Changes to an antibody Fv modeled against a Bacillota toxin-antitoxin protein

The target was a toxin-antitoxin system protein from Bacillota, possibly a single domain of it.

Target sequence: MKIHFAYYNQYKNGIDIAFSDNTLLFLSCAEAEKNLHTTPNSQRLIDNLAIDNPLMYAALALDCELQAWADAMDEDWSS

The site comprised a largely helical stretch from M56 to D76, together with the N-terminal residues and F19 on a strand.

Starting Fv: VH: EVQLVESGGGLVKPGGSLKLSCAASGFTFEDYRMSWVRQSPEKRLEWVATIFENVDVTYYPDSVKGRFTISRDNAKNTLYLQMSSLRSDDTAIYYCTRKDDVGGGWDYWGQGTILTVSS VL: DIVVTQSPKFMSTSAGDRVSITCKARQDLEDRLNWYQQKPGQSPKLLIYRASTRHTGVPDRFTGSGSGTDFTLTISSVQSEDVADYFCQQDRTSPRTFGAGTKLELK

Modelled complex:
């Protein structure tokens, strides 16, 4: 299922998602992050991701890859 | 039609290096998260690297971290795996895989390329 | 790392039989369990994702079920083309990990 649009909703602290099949979903950032183990640095980057790139935040959260992304950003091993 | 074609496998000695390639076609390569998964001679499957779509973020399991580097060239529709400090337990068939859309698994796999690490 | 334990390791059955393969985890995976089929001489193919959703083109005789820690792949009427190795794979956490596989053969 492809994300067509994703927008950060500052009043609910989450992502409003529209899929290409017209399905709608609200993704709470609090729920998506409740079991993450983050550092102050990786938490700041996750918070910025939700606001600045909600499509990528939603994809990572729904694919259960937020933790891996956060860990990779702390290690800064990207080329 | 989606196609993934791995190449670059061969015989190397322990401690050696090798770079694998995966040529992708039939889809918009840059939009997809890509991974390498290997299969041992005992047929055990192990994920070994992932590179995210549209960003320079990569991650690895502890078994290969520091020795393997995944990369992509979106202009050439090609995924790479640079391997170094190779060990005999790296011997496997290496598959290039594509992550399906949100919530999906690895929906396309190449035919694989064989790496043998032997004295 | 999350270990997923697959059983049986080997299964010999007759065409038309109903068979089930199980995959168990020690931790709650929710619905984040996928199934792959690998026919002899071929690469793996995705059958089922999110425990129960068939990937495009997968025949209706393949059914995924379960949630949490216990998952089952059921083939309701085995066909000759279903001779393969079957693998479960969790994607609830990193690293993504696979079961050891189940080899299905026909008598």
């Amino acid at each position: 299922m492809k994300i067509h649009f994703a927008y950060y909703n500052q009043y609910k602290n989450g992502i409003d998602i529209a899929f290409s099949d017209n399905t709608l979903l609200f993704l709470s950032c609090a729920e998506a992050e409740k079991n993450l183990h983050t550092t102050p640095n990786s938490q700041r980057l996750i918070d910025n991701l939700a606001i600045d790139n909600p499509l990528m935040y939603a994809a990572l959260a729904l694919d259960c890859e937020l933790q891996a992304w956060a860990d990779a950003m702390d290690e800064d091993w990207s080329s | 039609e989606v196609q993934l074609v791995e190449s670059g496998g061969g015989l190397v000695k322990p401690g050696g290096s090798l770079k694998l390639s995966c040529a992708a076609s039939g889809f918009t390569f840059e939009d997809y998260r890509m991974s390498w998964v290997r299969q041992s001679p005992e047929k055990r499957l192990e994920w070994v690297a992932t590179i995210f779509e549209n960003v320079d973020v990569t991650y690895y399991p502890d078994s290969v971290k520091g020795r393997f580097t995944i990369s992509r060239d979106n202009a050439k529709n090609t995924l790479y795996l640079q391997m170094s400090s190779l060990r005999s337990d790296d011997t496997a068939i290496y598959y290039c895989t594509r992550k399906d859309d949100v919530g999906g698994g690895w929906d396309y796999w190449g035919q694989g390329t064989i790496l043998t690490v032997s004295s | 790392d999350i270990v997923v334990t697959q059983s049986p390791k080997f299964m010999s059955t007759s065409a038309g039989d109903r068979v089930s393969i199980t995959c168990k985890a020690r931790q709650d995976l929710e619905d984040r369990l996928n199934w792959y089929q690998q026919k002899p001489g071929q690469s793996p193919k995705l059958l089922i994702y999110r425990a129960s959703t068939r990937h495009t083109g997968v025949p209706d005789r393949f059914t995924g079920s379960g949630s949490g820690t216990d998952f089952t792949l059921t083939i309701s009427s085995v066909q000759s083309e279903d001779v393969a190795d079957y693998f479960c794979q969790q994607d609830r956490t990193s690293p993504r990990t696979f079961g050891a596989g189940t080899k299905l053969e026909l008598k």

Binder residues are marked heavy or light and numbered sequentially along each chain; unmarked residues belong to the target. All structures and effects on binding were computed, and none was tested experimentally.

(1) The first design changed heavy R to L at position 33, in CDR-H1, where the arginine formed salt bridges with D63 and E65. Relative to the starting Fv, binding would probably be severely compromised. No reliable pose emerged, plausibly because leucine cannot compensate the charge of these carboxylates.

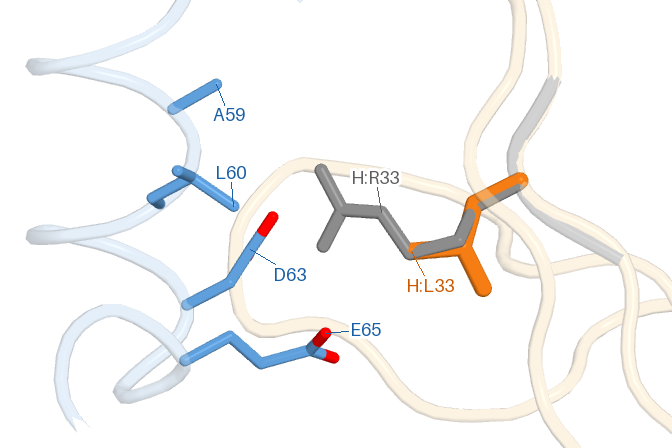
Heavy R to L at position 33, overlaid on the earlier pose near D63 and E65, with the old side chain gray, the new one orange and target residues blue. In every panel, a dashed line is a polar contact in that particular model; the discussion ignores those that don't recur across predictions.

(2) Heavy N to G at position 54 altered a CDR-H2 residue without persistent target contact. The variant showed a predicted gain in affinity and became the current lead. Glycine made no contact either, but heavy E53 now lay against M56 in place of heavy V55. Glycine's backbone freedom may have let the loop settle differently.

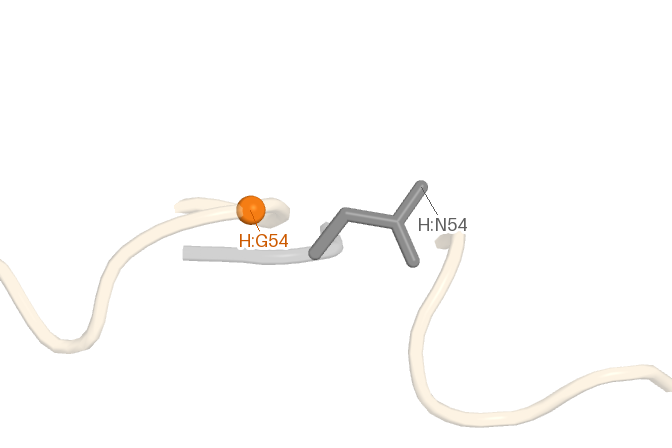
Heavy N to G at position 54, with no target residue close enough to draw.

(3) The heavy changes were T to G at position 58, D to E at 100 and 101, and G to S at 104. Heavy D101 had rested on M1 and K2, heavy T58 and G104 grazed A72 and D63 respectively, and heavy D100 had no stable contact. The model indicated improved binding, and all four were carried into the current lead. Heavy E100 formed a salt bridge with K2, and heavy E101 hydrogen-bonded to the M1 backbone. Glutamate's extra reach may have helped, although no change was isolated.

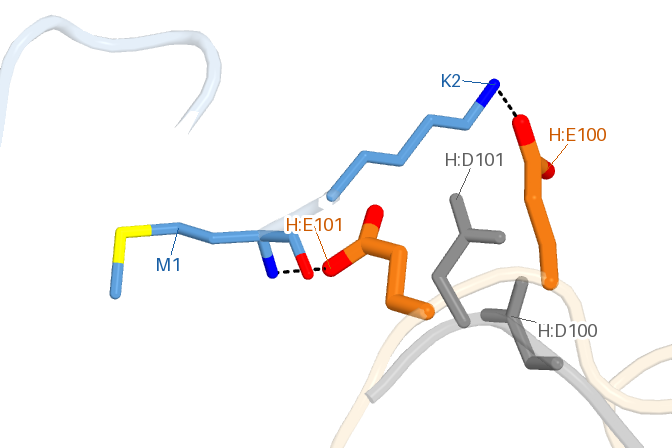
Heavy D to E at positions 100 and 101, beside M1 and K2.

(4) Heavy T to I at position 28, which had no regular contact, accompanied heavy V to K at 57, where valine packed against A72, M73 and D76. Binding would probably be about the same, so the current lead stood. Lysine paired with D76 but gave up A72 and M73, perhaps an even trade of packing for charge.

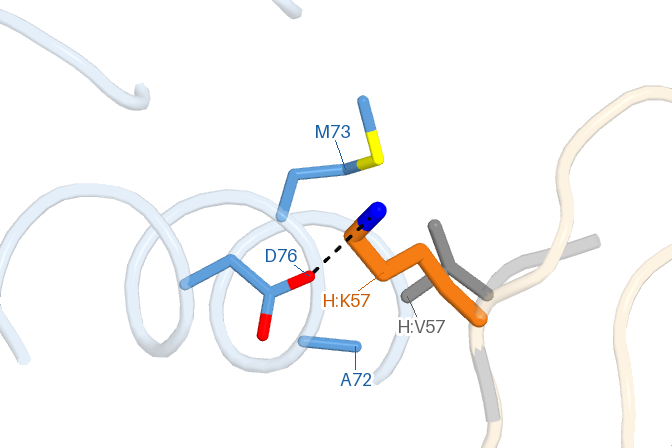
Heavy V to K at position 57, beside A72, M73 and D76.

(5) This design combined heavy V to F at position 57, G to T at 58 and E to W at 101 with light S to L at 94. The old residues had touched, respectively, the A72/M73/D76 patch, A72 faintly, M1, and A68 faintly. A large loss in affinity was predicted, and the design was dropped. Heavy F57 lay on W69 and A72, heavy W101 on K2 without the M1 hydrogen bond, and light L94 on E65 and A68. Heavy F52 lost W69 and heavy Y59 lost A68, suggesting that added bulk disturbed the fit of CDR-H2.

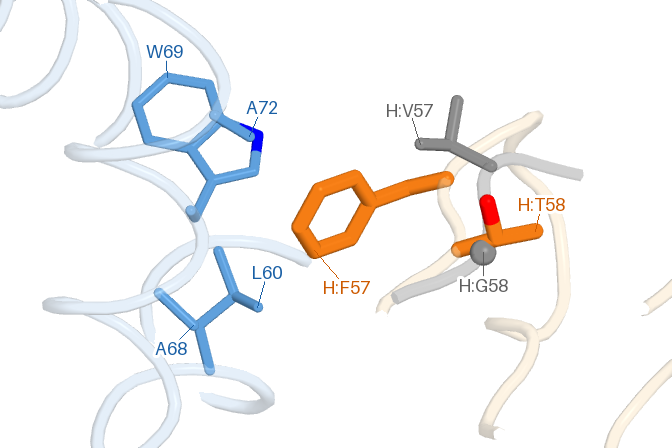
Heavy V to F at position 57 and G to T at 58, near W69 and A72, with the old binder overlaid on the new pose.

(6) Heavy F to V at position 29, which had no lasting contact, was paired with light D to S at 91, which skirted D63 and C64. Modeled binding was essentially unaltered, and neither change was kept. Light R92 gained contact with C64 while light R96 lost its hydrogen bond to that residue's backbone, possibly offsetting effects.

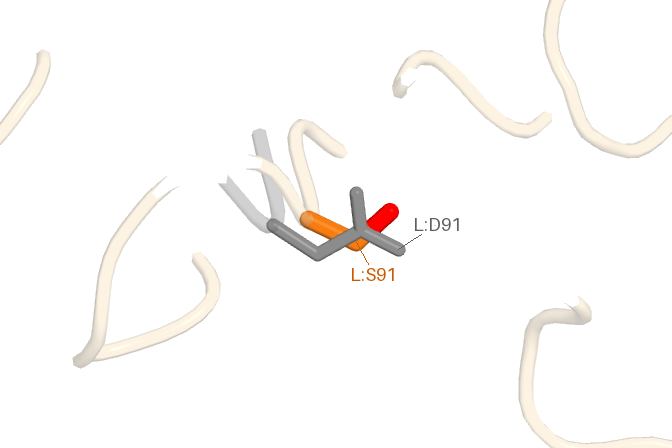
Light D to S at position 91, with no target residue within drawing range.

(7) The heavy changes were R to L at position 33, F to T at 52, E to Q at 53 and Y to F at 59. Heavy R33 had engaged L60, D63 and E65; heavy F52 covered L60, A68 and W69; heavy E53 touched M56; and heavy Y59 hydrogen-bonded to E65 and lay on A68. Binding would probably be greatly weakened, and the current lead stayed. The pose was uncertain. Losing the arginine could suffice, as in design 1, obscuring the other effects.

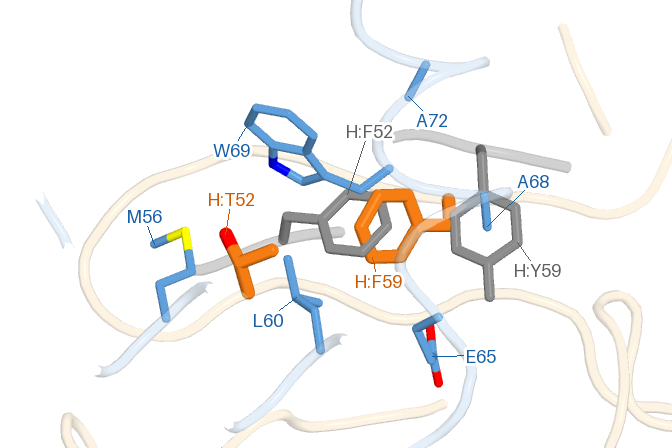
Heavy Y to F at position 59 and F to T at 52, near L60, E65, A68 and W69.

(8) Heavy F to L at position 52, E to S at 53 and V to N at 102 joined light D to S at 91. Heavy F52 and E53 had covered the helical face and light D91 was marginal, while heavy V102 nestled against I3, A59 and L62 and bonded backbone to backbone with M1. Predicted affinity fell sharply, and the design was discarded. No dependable pose was obtained; a polar amide would probably suit the valine's hydrophobic niche poorly, though its share is unknown.

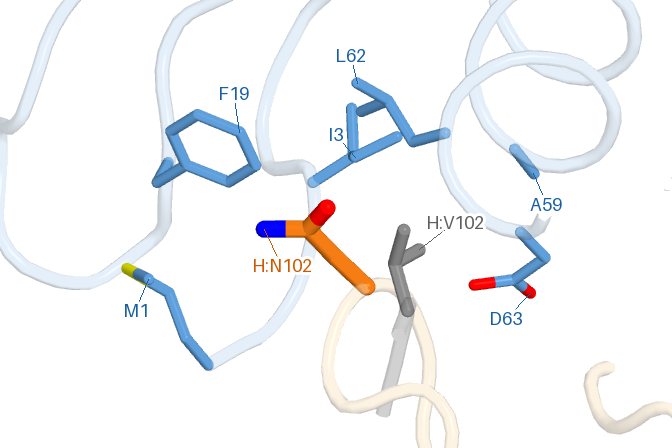
Heavy V to N at position 102, near M1, I3, A59 and L62.

(9) Heavy F to K at position 52 and V to A at 55 came with light R to H at 32 and S to R at 94. Besides the heavy F52 packing, these affected light R32, which touched C64 and hydrogen-bonded to the L62 backbone; heavy V55 and light S94 were peripheral. The model gave strongly impaired binding, leaving the current lead in place. The complex could not be placed with confidence. Putting a charge against L60 and W69 was one plausible cause.

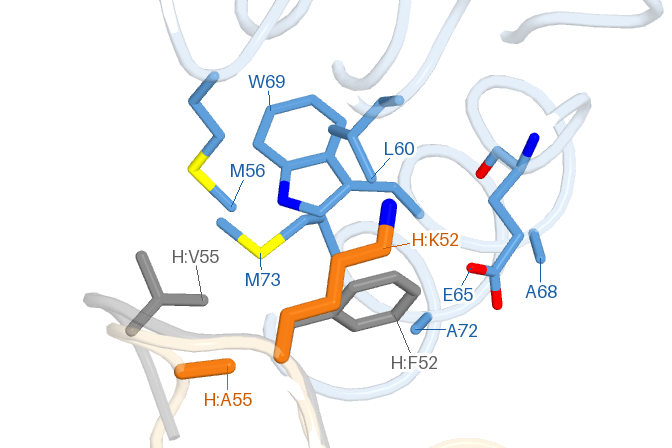
Heavy F to K at position 52 and V to A at 55, overlaid on the earlier pose near L60, W69 and M73.

(10) Heavy Y to L at position 59, E to Q at 100 and G to K at 103 were combined with light S to K at 94. The heavy residues had bonded to E65, K2 and D63 respectively, and the serine brushed A68. Binding would probably be much poorer, and nothing was retained. Heavy L59 kept only A68, heavy K103 met M1, and heavy Q100 and light K94 found no stable partner. Loss of those polar bonds, and of the heavy E101 hold on M1, likely contributed.

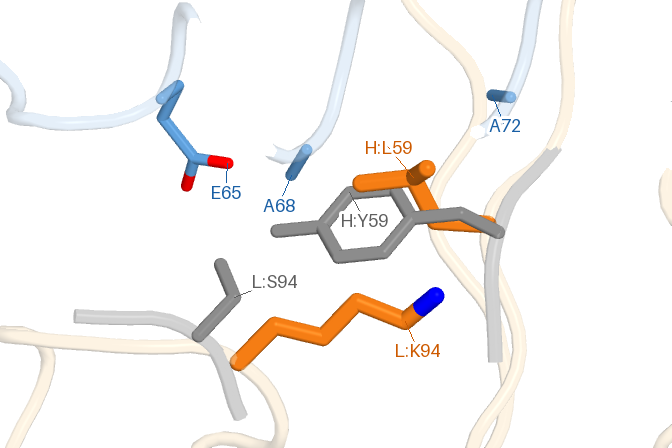
Heavy Y to L at position 59 and light S to K at 94, near E65, A68 and A72.

(11) The heavy changes were R to L at position 33, Y to N at 59, K to R at 99 and V to I at 102. The old residues had bonded, in order, to D63 and E65, to E65, to D63, and to the M1 backbone. A loss in affinity was computed, and the current lead remained. All those bonds disappeared, the likely cause, although heavy I102 kept the hydrophobic packing. The contacts did not explain why this design fared less badly than design 1.

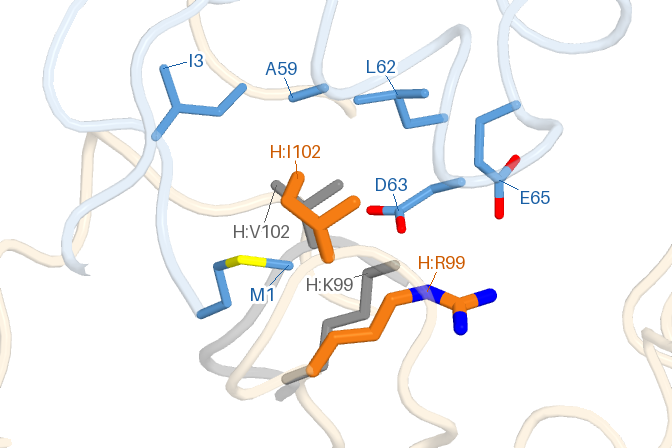
Heavy V to I at position 102 and K to R at 99, near I3, L62, D63 and E65.

(12) Heavy W to F at position 106, which had no sustained contact, accompanied light D to S at 91, at the fringe of D63 and C64. The model indicated improved binding, and this design became the current lead. Neither residue gained contacts itself, but light Y49 bonded to the M1 backbone, light R92 reached C64, and heavy V102 exchanged A59 for K2. The effect appeared indirect and, given design 6, could not be assigned to the serine alone.

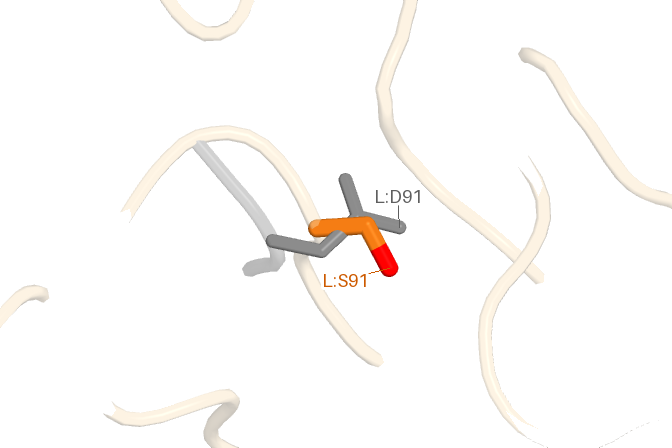
Light D to S at position 91, shown without target residues because none is near enough.

(13) Heavy R to K at position 33 replaced a partner of D63 and E65, and heavy T to H at 50 replaced a residue just reaching E65. Binding would probably be badly compromised, so the current lead was kept. Lysine preserved both salt bridges, but heavy K99, E100 and V102 lost packing on D63 or K2. Either arginine's shape mattered beyond its charge or histidine crowded the site; the design could not distinguish these explanations.

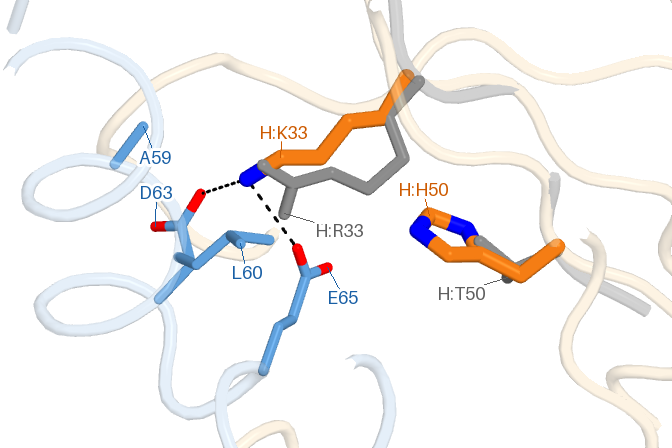
Heavy R to K at position 33 and T to H at 50, near D63 and E65.

(14) Heavy F to I at position 52, G to N at 58 and Y to D at 59 accompanied light R to E at 96. Heavy G58 was marginal, whereas heavy F52 and Y59 both contacted E65 and A68. Light R96 formed a salt bridge with E65 and hydrogen bonds to the D63 and C64 backbone. A large loss in affinity was predicted, and the design was set aside. No credible pose resulted, perhaps because the new carboxylates repelled E65.

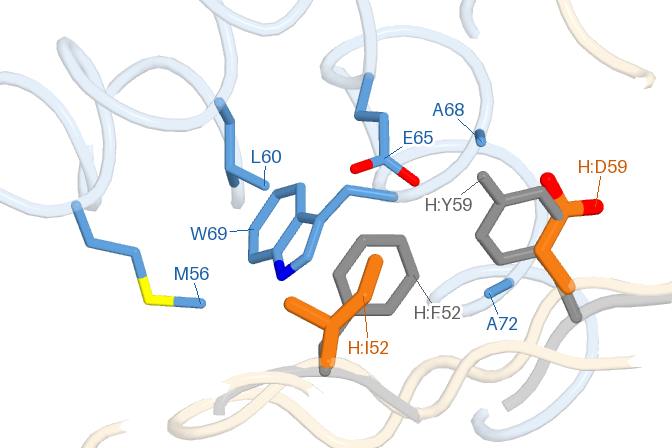
Heavy F to I at position 52 and Y to D at 59, overlaid on the earlier pose near E65, A68 and W69.

(15) Heavy T to Q at position 50 and G to D at 103 joined light R to V at 50 and R to W at 96. The old residues had, respectively, grazed E65, bonded to D63, touched M1 and engaged D63 through E65. Modeled binding was impaired, and the current lead stood. Heavy Q50 hydrogen-bonded to E65, but light V50 lost M1, light W96 offered only packing, and heavy D103 placed negative charge beside D63, which lost its bridge to heavy K99. Poorer charge complementarity was the likely reason.

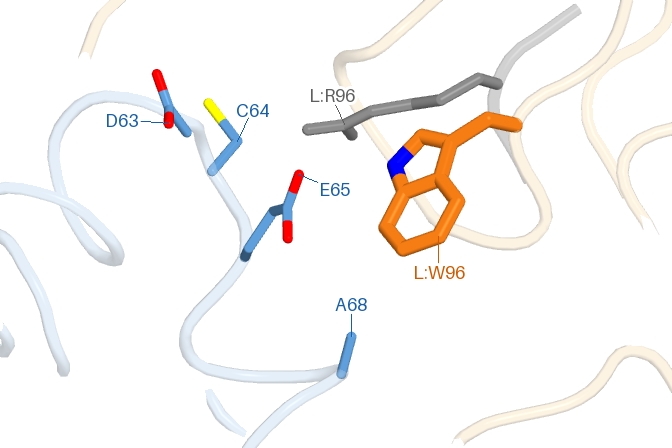
Light R to W at position 96, near D63, C64, E65 and A68.

(16) Heavy S to L at position 104 was combined with light R to H at 32, P to T at 95 and R to K at 96. The serine had skimmed D63, the proline had no steady partner, and the arginines bonded to the L62 to C64 backbone, light R96 also pairing with E65. Binding would probably be weakened, and the changes were not adopted. Light K96 kept the salt bridge and light H32 touched C64, but both lost their backbone hydrogen bonds, which arginine's long, branched donor group may supply better.

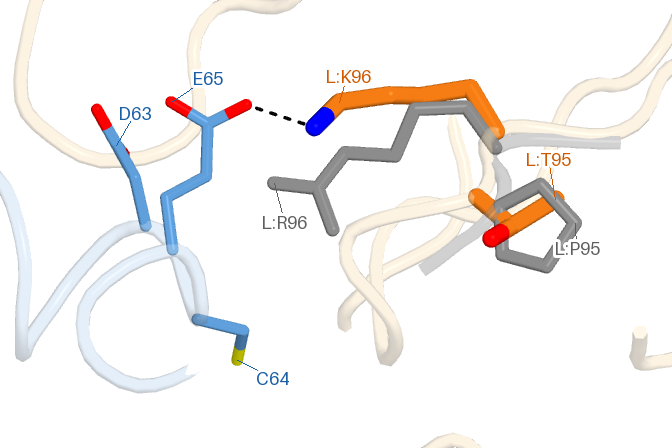
Light R to K at position 96 and P to T at 95, near D63, C64 and E65.

Design 12 was the best overall, with a confidently modeled interface and predicted binding far better than that of the starting Fv. It carried the changes from designs 2, 3 and 12.

Final Fv: VH: EVQLVESGGGLVKPGGSLKLSCAASGFTFEDYRMSWVRQSPEKRLEWVATIFEGVDVGYYPDSVKGRFTISRDNAKNTLYLQMSSLRSDDTAIYYCTRKEEVGSGFDYWGQGTILTVSS VL: DIVVTQSPKFMSTSAGDRVSITCKARQDLEDRLNWYQQKPGQSPKLLIYRASTRHTGVPDRFTGSGSGTDFTLTISSVQSEDVADYFCQQSRTSPRTFGAGTKLELK

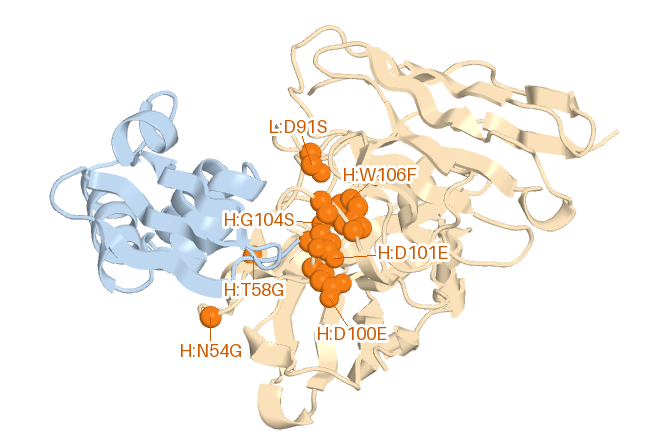
The final complex, with the target pale blue, the binder pale orange and side chains that differ from the start shown as orange spheres.

The predictions favored a binder that surrounds D63 and E65 with positive charge and hydrogen-bond donors: arginine at heavy 33 and light 96, lysine at heavy 99 and tyrosine at heavy 59, with light R32 reaching the adjacent backbone. They also favored an aromatic ring at heavy 52 over L60 and W69, a compact hydrophobic residue at heavy 102 against I3 and L62, and glutamates at heavy 100 and 101 facing M1 and K2. Glycine suited heavy 54 and 103, and heavy 57 tolerated valine or lysine. The predictions disfavored stripping positive charge from the acidic patch, adding carboxylates beside it, or swapping its arginine partners for lysine. Apart from the changes to leucine at heavy 33 and glycine at heavy 54, these preferences were inferred from combined changes.